Design review of a minibinder against MazF

The target was bacterial MazF, the toxin of the MazE/MazF system.

Target sequence: MYRQGDILLIPIPFSDLTSNKKRPVLVLSNDDYNSRTEDILVAAITSNLTAKDYIVMLTNHDLAEGTLKMDSCVRVDKIYTLSQSIVINKFGSVKKHIVEKVKEKLNELI

Starting binder sequence: QISEYKILFANDGAFYFLYREIDENGNPVYILIRVPDDEDEGDAEEIEISKEEFDRLVAELEEIKANQ

A model of the two together, with the target as the first chain:
Amino acid sequence: MYRQGDILLIPIPFSDLTSNKKRPVLVLSNDDYNSRTEDILVAAITSNLTAKDYIVMLTNHDLAEGTLKMDSCVRVDKIYTLSQSIVINKFGSVKKHIVEKVKEKLNELI
Amino acid sequence: QISEYKILFANDGAFYFLYREIDENGNPVYILIRVPDDEDEGDAEEIEISKEEFDRLVAELEEIKANQ
């Protein structure tokens, strides 16, 4: 079971069968939800920090697990629902304050 | 067998995922996955690397984490 704040590697939704496209994502859905359902809600992570609205910055000190050599961000406006069974693996996690910032930014969007 | 090292890092406009697997013969295989920063810019690339290069990367990443 994956937990809120986990950083996962997933295949990109809707890619064709011959594509090998993958994306790091942040788990948004809470632990109670994730324990009761096959699906989880996630947001995309990117290192492209320019020209984007609705992002939350990630620096190395924002990670509870894992390492960032360069700053990245969570794209709050790029959200997927996906099955936990398609997750390739977990590679890290963020500290709680990042999850709270994502919630705040998402409230601005919706 | 399950990978014992699972590390995310960002570098040079891509995300890298570093891990170790055990092959069907019980030998370690060291894997680096390069994921382009923009999903439209290409496929993920899986690269088998030497143990020496794996150990060097792990040491570098642990040093960065220790110095934060």
């Amino acid at each position: 079971m994956y937990r809120q704040g986990d950083i996962l590697l997933i295949p990109i939704p809707f890619s064709d069968l011959t594509s090998n496209k993958k994306r790091p994502v942040l788990v948004l859905s809470n632990d109670d939800y994730n324990s009761r359902t096959e699906d989880i809600l996630v947001a995309a992570i990117t290192s492209n920090l320019t020209a984007k609205d609705y992002i939350v910055m990630l620096t190395n000190h924002d990670l509870a697990e894992g390492t960032l050599k360069m700053d990245s961000c969570v794209r709050v406006d790029k959200i997927y629902t996906l099955s936990q069974s398609i997750v390739i693996n977990k590679f890290g996690s963020v500290k709680k304050h990042i999850v709270e910032k994502v919630k705040e930014k998402l409230n601005e969007l919706i | 067998q399950i990978s014992e090292y699972k590390i995310l890092f960002a570098n040079d406009g891509a995300f890298y995922f570093l891990y170790r697997e055990i092959d069907e013969n019980g030998n370690p295989v060291y894997i680096l996955i390069r994921v382009p920063d923009d999903e439209d810019e290409g496929d993920a690339e899986e690269i088998e690397i030497s143990k020496e290069e794996f150990d060097r990367l792990v040491a570098e990443l642990e040093e960065i984490k220790a110095n934060q």

All structures and binding effects described here were predicted by computation, not measured in a laboratory.

1. The first candidate carried F9E/A10L/N11E/Y19A. Binder residues Phe9, Ala10 and Asn11 had only grazed the target loop around Lys69, while Tyr19 rested on target Phe91. For this variant, the interface was predicted to bind about the same, and the start remained the working design. Glu9 paired with target Lys69 and Leu10 reached target Ser47 and Met70, perhaps offsetting the lost tyrosine contact.

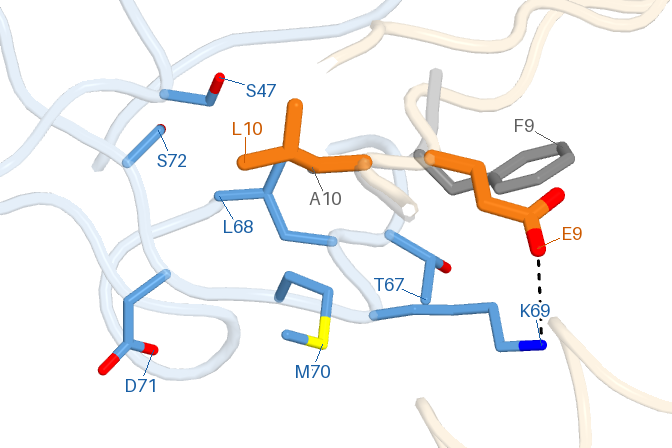
A10L and F9E beside target Ser47, Lys69 and Met70, with old side chains gray, new ones orange and target residues blue. Only one of the repeated predictions is pictured each time, with dashes for its possible hydrogen bonds; only those that persist from model to model count as bonds in the text.

2. E39P replaced a loop glutamate that lay against target Ile12 and Arg23 and formed a salt bridge with Lys78. With E39P in place, the modelled target was engaged far better, and this became the working design. Pro39 gave up the salt bridge, kept the packing and gained a backbone hydrogen bond to target Lys21. Proline's rigidity may have held the loop in a suitable shape.

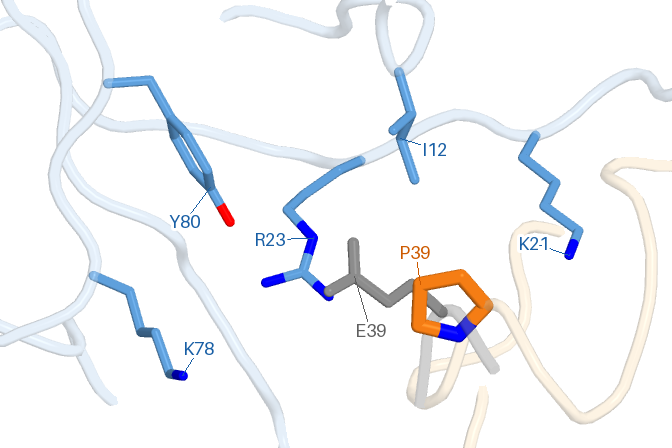
E39P near target Ile12, Lys21, Arg23 and Lys78.

3. K6R/L8M changed first-strand residues that had brushed target Phe91 and Thr67, respectively. For this binder, predicted association was disfavored relative to the working design. Arg6 met target Asn89, Lys90 and Phe91, and Met8 gained packing and backbone pairing. Binder Ile33 lost target Leu9, but the contacts did not clearly explain the decline.

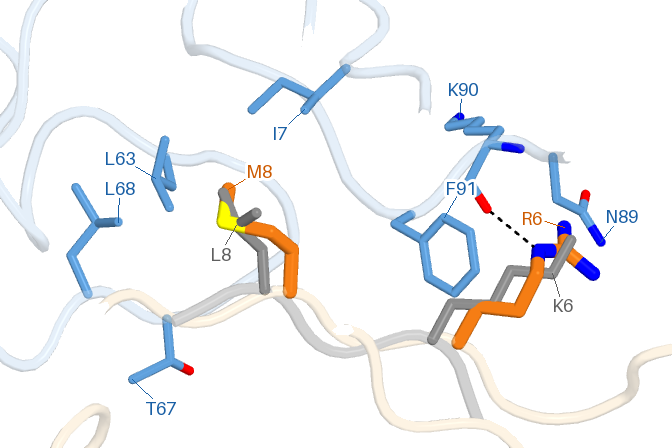
L8M and K6R near target Ile7, Thr67, Asn89 and Phe91.

4. I7T/L8M/N11D altered residues with only marginal contacts to target Thr67, Met70 and Phe91. Under these mutations, computed affinity moved downward. Met8 settled against target Ile7 and Phe91, and Asp11 formed a salt bridge with target Lys69, gains that left the result unexplained.

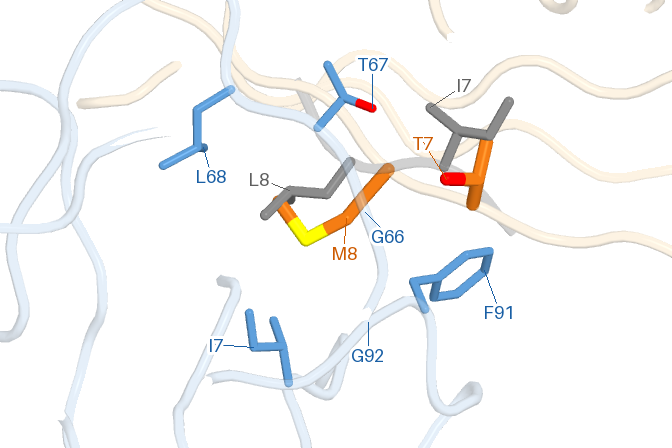
L8M and I7T near target Ile7, Gly66, Thr67 and Phe91.

5. In K6R/I7T/A10S, the old Lys6 and Ile7 had skimmed target Phe91, and Ala10 had no lasting contact. The modelled complex was likely tighter than with the working design, and all three mutations were kept. Ser10 paired its backbone with target Thr67 and Lys69, binder Leu8 did so with target Thr67 and Phe91, and Arg6 hydrogen-bonded to target Asn89. Firmer seating of the strand plausibly helped, although no mutation was isolated.

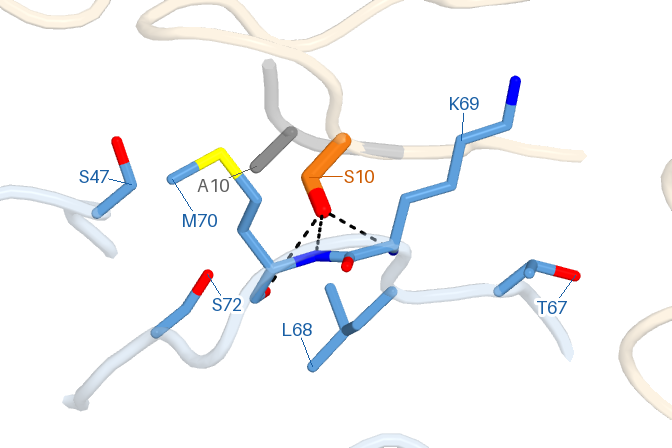
A10S beside target Thr67, Leu68, Lys69 and Met70.

6. N11D placed a charge where asparagine had leaned on target Lys69. The variant was expected to bind about as well as the working design and was not kept. Asp11 added a salt bridge to that lysine, possibly worth little more than the cost of taking water away from both charges.

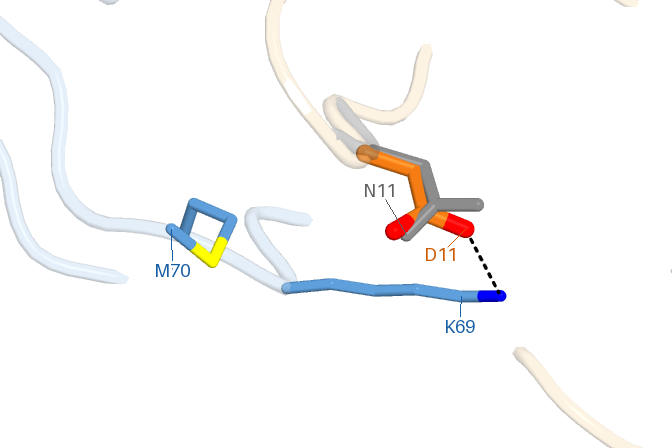
N11D beside target Lys69 and Met70.

7. N11E/F15Q changed the same asparagine and a second-strand phenylalanine nestled among target Pro24, Ile45, Thr46 and Ser47. For this variant, the interface was predicted to bind far worse. Glu11 paired with target Lys69, but Gln15 retained only target Thr46, and binder Ser10 lost part of its hold. Removing the aromatic ring was the likelier cause, though it was not tested alone.

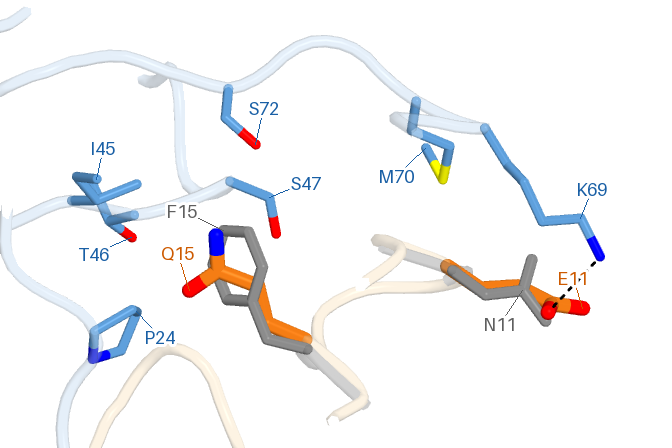
F15Q and N11E with target Pro24, Ile45, Thr46, Ser47 and Lys69.

8. S50T altered a loop serine that had no persistent contact with the target. With S50T in place, the modelled target was engaged about as well as by the working design, which stayed unchanged. Thr50 also lay clear of the interface, presumably leaving its extra methyl group nothing to bind.

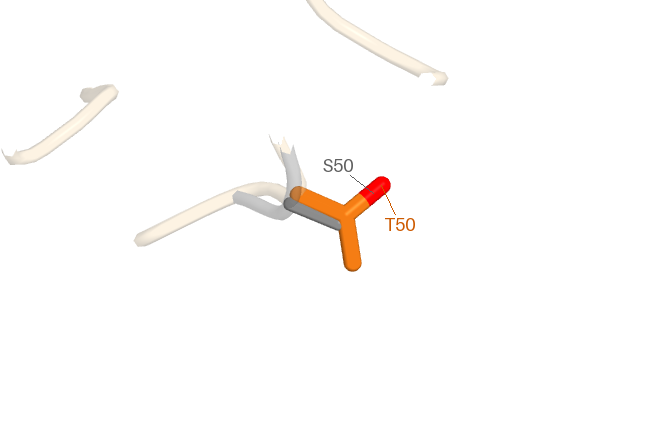
S50T, with no target residue near enough to be drawn.

9. A14V/K65R changed a strand alanine without a stable partner and a helix lysine that hydrogen-bonded to the target backbone at Asn60, Leu63 and Gly66. Predicted association was favored over the working design, and both mutations were carried forward. Arg65 bonded to target Leu63 and Gly66 and lay against the glycine, while Val14 just reached target Met70. Binder Ile33 regained target Leu9, suggesting a better overall fit from either mutation or both.

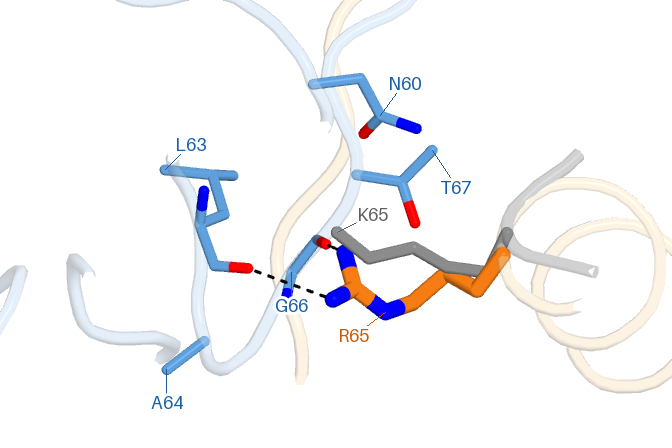
K65R near target Asn60, Leu63 and Gly66.

10. In D37H/I64E, the old loop aspartate had hydrogen-bonded to target Thr46 and Ser47 and paired with Arg23, and the helix isoleucine had covered target Thr67 and Lys69. Under these mutations, computed affinity moved sharply downward. Glu64 gained a salt bridge to target Lys69, but His37 lost the aspartate's side-chain bonds. A bulkier, mostly neutral ring probably suited that polar site poorly, though I64E may have contributed.

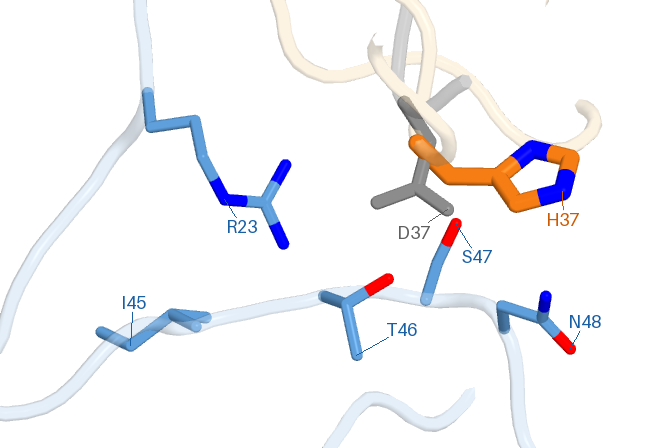
D37H near target Arg23, Thr46, Ser47 and Asn48.

11. L8Y/F9Q/F17Y/A44L spanned several sites. Binder Leu8 had touched target Ile7 and Phe91, Phe9 target Thr67, Phe17 target Leu9, Pro24 and Phe91, and Ala44 target Asn20 and Lys22. The modelled complex was likely far looser than with the working design. No reliable binding arrangement emerged, so crowding or hydroxyl groups on a nonpolar surface remained only possible explanations.

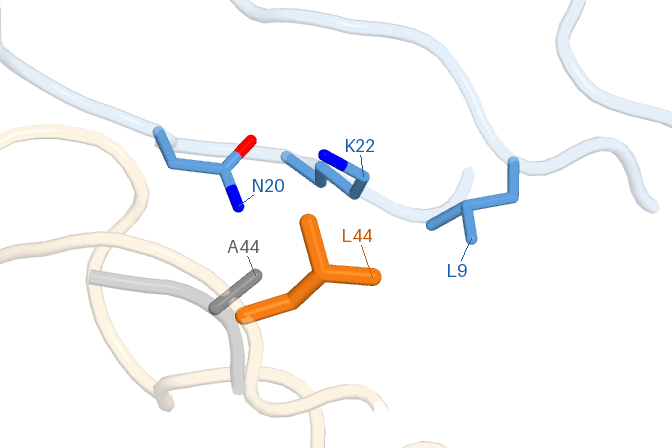
A44L near target Leu9, Asn20 and Lys22, with the variant laid onto the earlier design's pose.

12. L18Y/D37Y/D43N replaced a leucine at the fringe of target Phe91, the aspartate bonded to target Arg23, Thr46 and Ser47, and another that held target Asn20 and Lys21. The variant was expected to bind much less tightly than the working design. Tyr18 stayed peripheral, while Tyr37 and Asn43 merely rested on target Ser47 and Asn20, respectively. Losing the aspartates' hydrogen bonds and salt bridges was the probable cost.

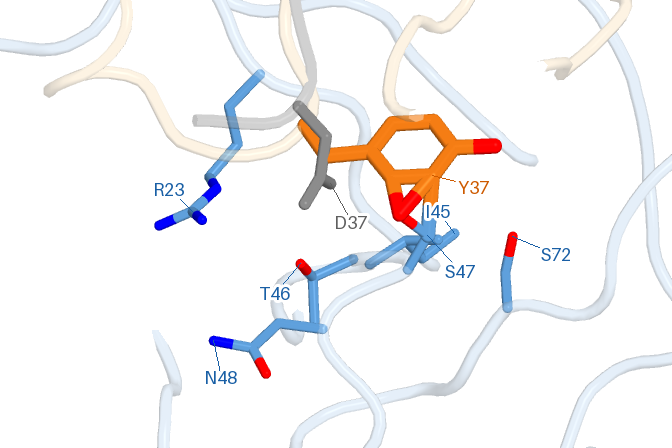
D37Y near target Arg23, Thr46 and Ser47.

13. P39T/L61I/R65Q changed the proline at target Ile12 and Lys21, a helix leucine on target Thr67, and the arginine at target Leu63 and Gly66. For this variant, the interface was predicted to bind worse. Thr39 shifted to target Asn48, Ile61 scarcely reached target Thr67, and Gln65 exchanged target Leu63 for Thr67. A more flexible loop, poorer helix packing or both could have been responsible.

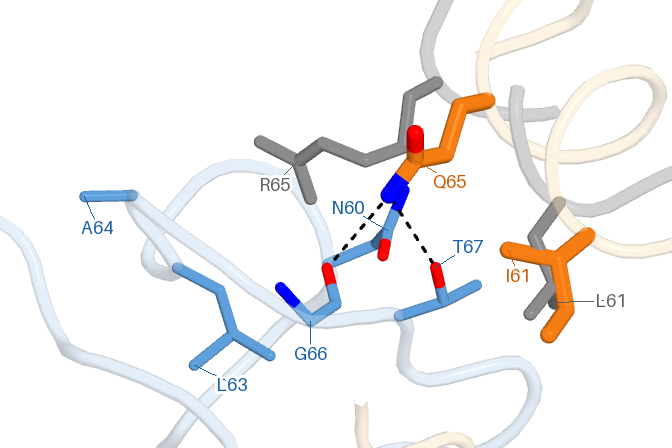
R65Q and L61I near target Leu63, Gly66 and Thr67.

14. L8M alone replaced the leucine that sat against target Ile7 and Phe91. With L8M in place, the modelled target was engaged worse than by the working design. Met8 preserved the packing and backbone pairing and also reached target Gly92, so the contacts offered no explanation.

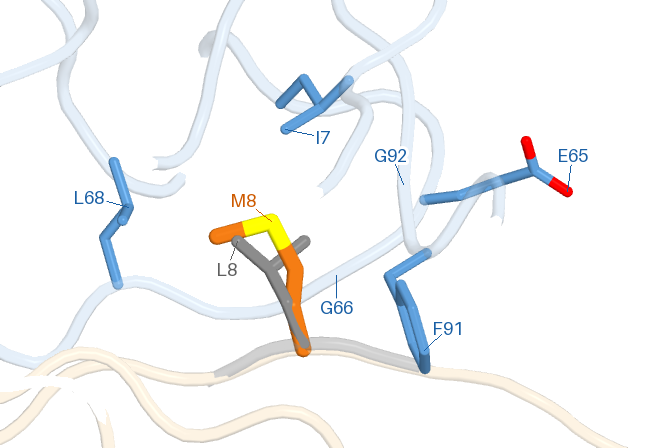
L8M beside target Ile7, Phe91 and Gly92.

15. L8M/N11D/Y19S/L57I changed that leucine again, along with the asparagine on target Lys69, the tyrosine on target Phe91 and a helix leucine outside the interface. Predicted association was favored over the working design, and all four mutations were adopted. Met8 matched leucine's contacts, Asp11 paired with target Lys69, Ser19 nearly left target Phe91, and Ile57 stayed uninvolved. Alone, L8M had hurt and N11D had been neutral in an earlier design, so the gain may have come from the other mutations or from the combination.

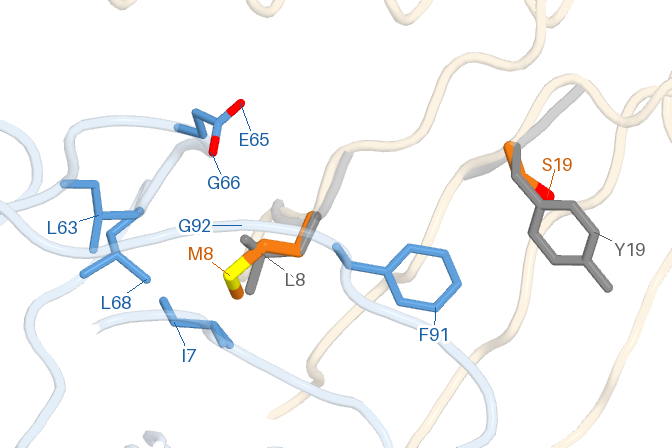
L8M and Y19S near target Ile7 and Phe91.

16. M8L/I33L reverted the methionine on target Ile7 and Phe91 and changed a third-strand isoleucine on target Leu9. Under these mutations, computed affinity hardly moved, and the working design stood. Leu8 kept the same partners while Leu33 switched to target Lys22, suggesting that similar nonpolar side chains were tolerated in this background.

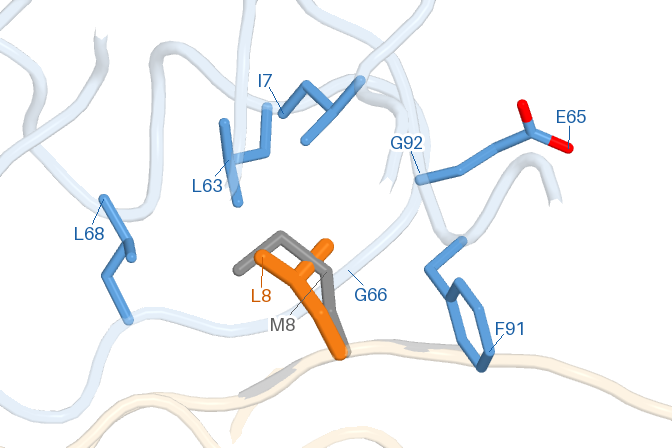
M8L beside target Ile7 and Phe91.

17. In R6H/M8R/L61N, the old arginine had contacted target Asn89 and Phe91, the methionine target Ile7 and Phe91, and the leucine target Thr67. The modelled complex was likely much looser than with the working design. His6 and Asn61 kept their partners, but Arg8 lost target Ile7, and backbone pairing receded at binder positions 8 and 10. A charge beside that nonpolar patch may have unseated the strand, although M8R was not isolated.

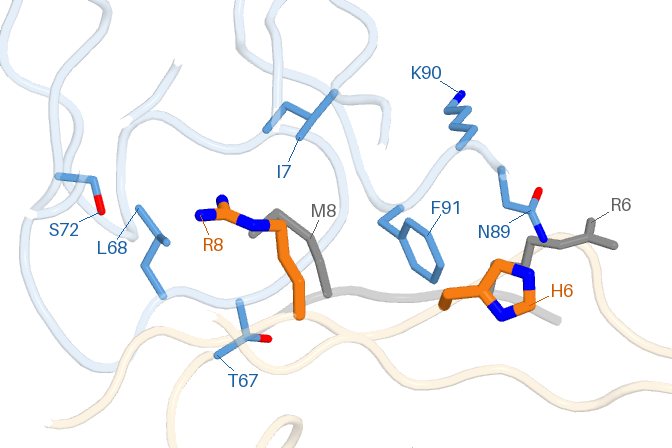
M8R and R6H near target Ile7, Asn89 and Phe91.

18. T7V/L18F changed strand residues that both glanced off target Phe91, with Thr7 also near target Gly66. The variant was expected to bind far less tightly than the working design. Val7 pressed against that glycine and Phe18 remained marginal, while binder Ser10 and Asp37 lost hydrogen bonds. The direct contacts did not explain so large a drop; a shift in the binder's sheet was one possibility.

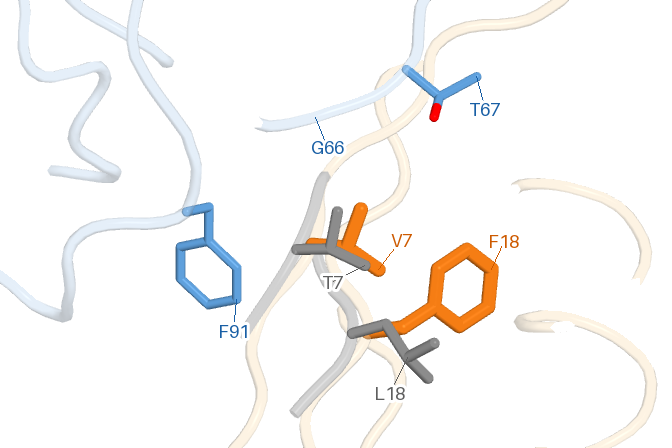
T7V and L18F near target Gly66, Thr67 and Phe91.

19. L61S shortened the helix leucine lying on target Thr67. For this variant, the interface was predicted to bind worse. Ser61 hardly reached the threonine, suggesting that leucine's nonpolar bulk had supported the contact.

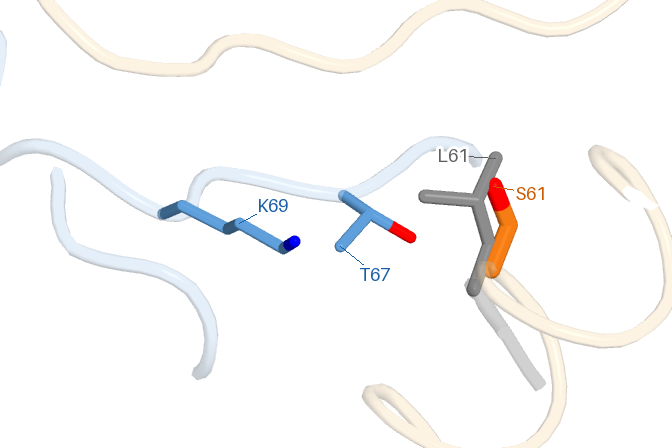
L61S near target Thr67 and Lys69.

The best design overall was candidate 15, which carried K6R/I7T/L8M/A10S/N11D/A14V/Y19S/E39P/L57I/K65R. It was predicted to bind far better than the start, with a confidently modelled interface.

Final binder sequence: QISEYRTMFSDDGVFYFLSREIDENGNPVYILIRVPDDPDEGDAEEIEISKEEFDRIVAELEEIRANQ

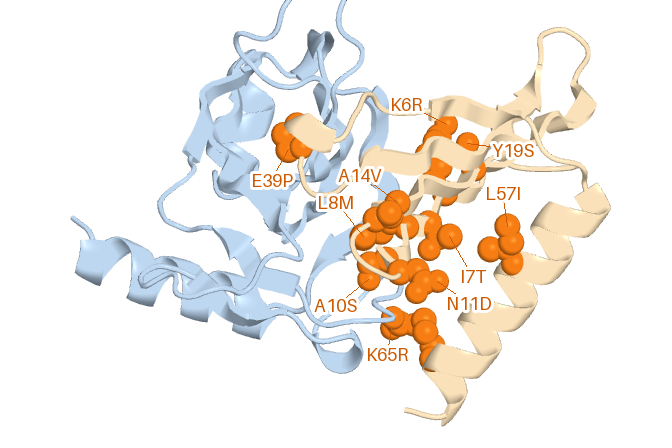
The final complex, with the target pale blue, the binder pale orange and side chains that differ from the start as orange spheres.

Against MazF, the predictions favored a first strand whose backbone paired with target Thr67, Lys69 and Phe91, with serine at binder position 10 and leucine or methionine, depending on background, at position 8. Binder Phe15 and Phe17 supplied aromatic packing over target Leu9, Pro24, Ile45 and Phe91. In the binder loop, the favored residues were Asp37, which hydrogen-bonded to target Thr46 and Ser47, and Pro39, the only mutation to improve predicted binding on its own. Nearby, binder Asp43 and Ala44 held the target from Asn20 to Lys22. On the helix, the predictions favored Leu61 and Ile64 against target Thr67, with Arg65 bonding to the target backbone.

Predicted binding fell in every candidate that replaced binder Phe15, Asp37 or Leu61, put tyrosine or arginine at position 8, or put an aromatic residue at position 18, although of these only L61S was tested alone. Added salt bridges to target Lys69 brought no dependable predicted gain.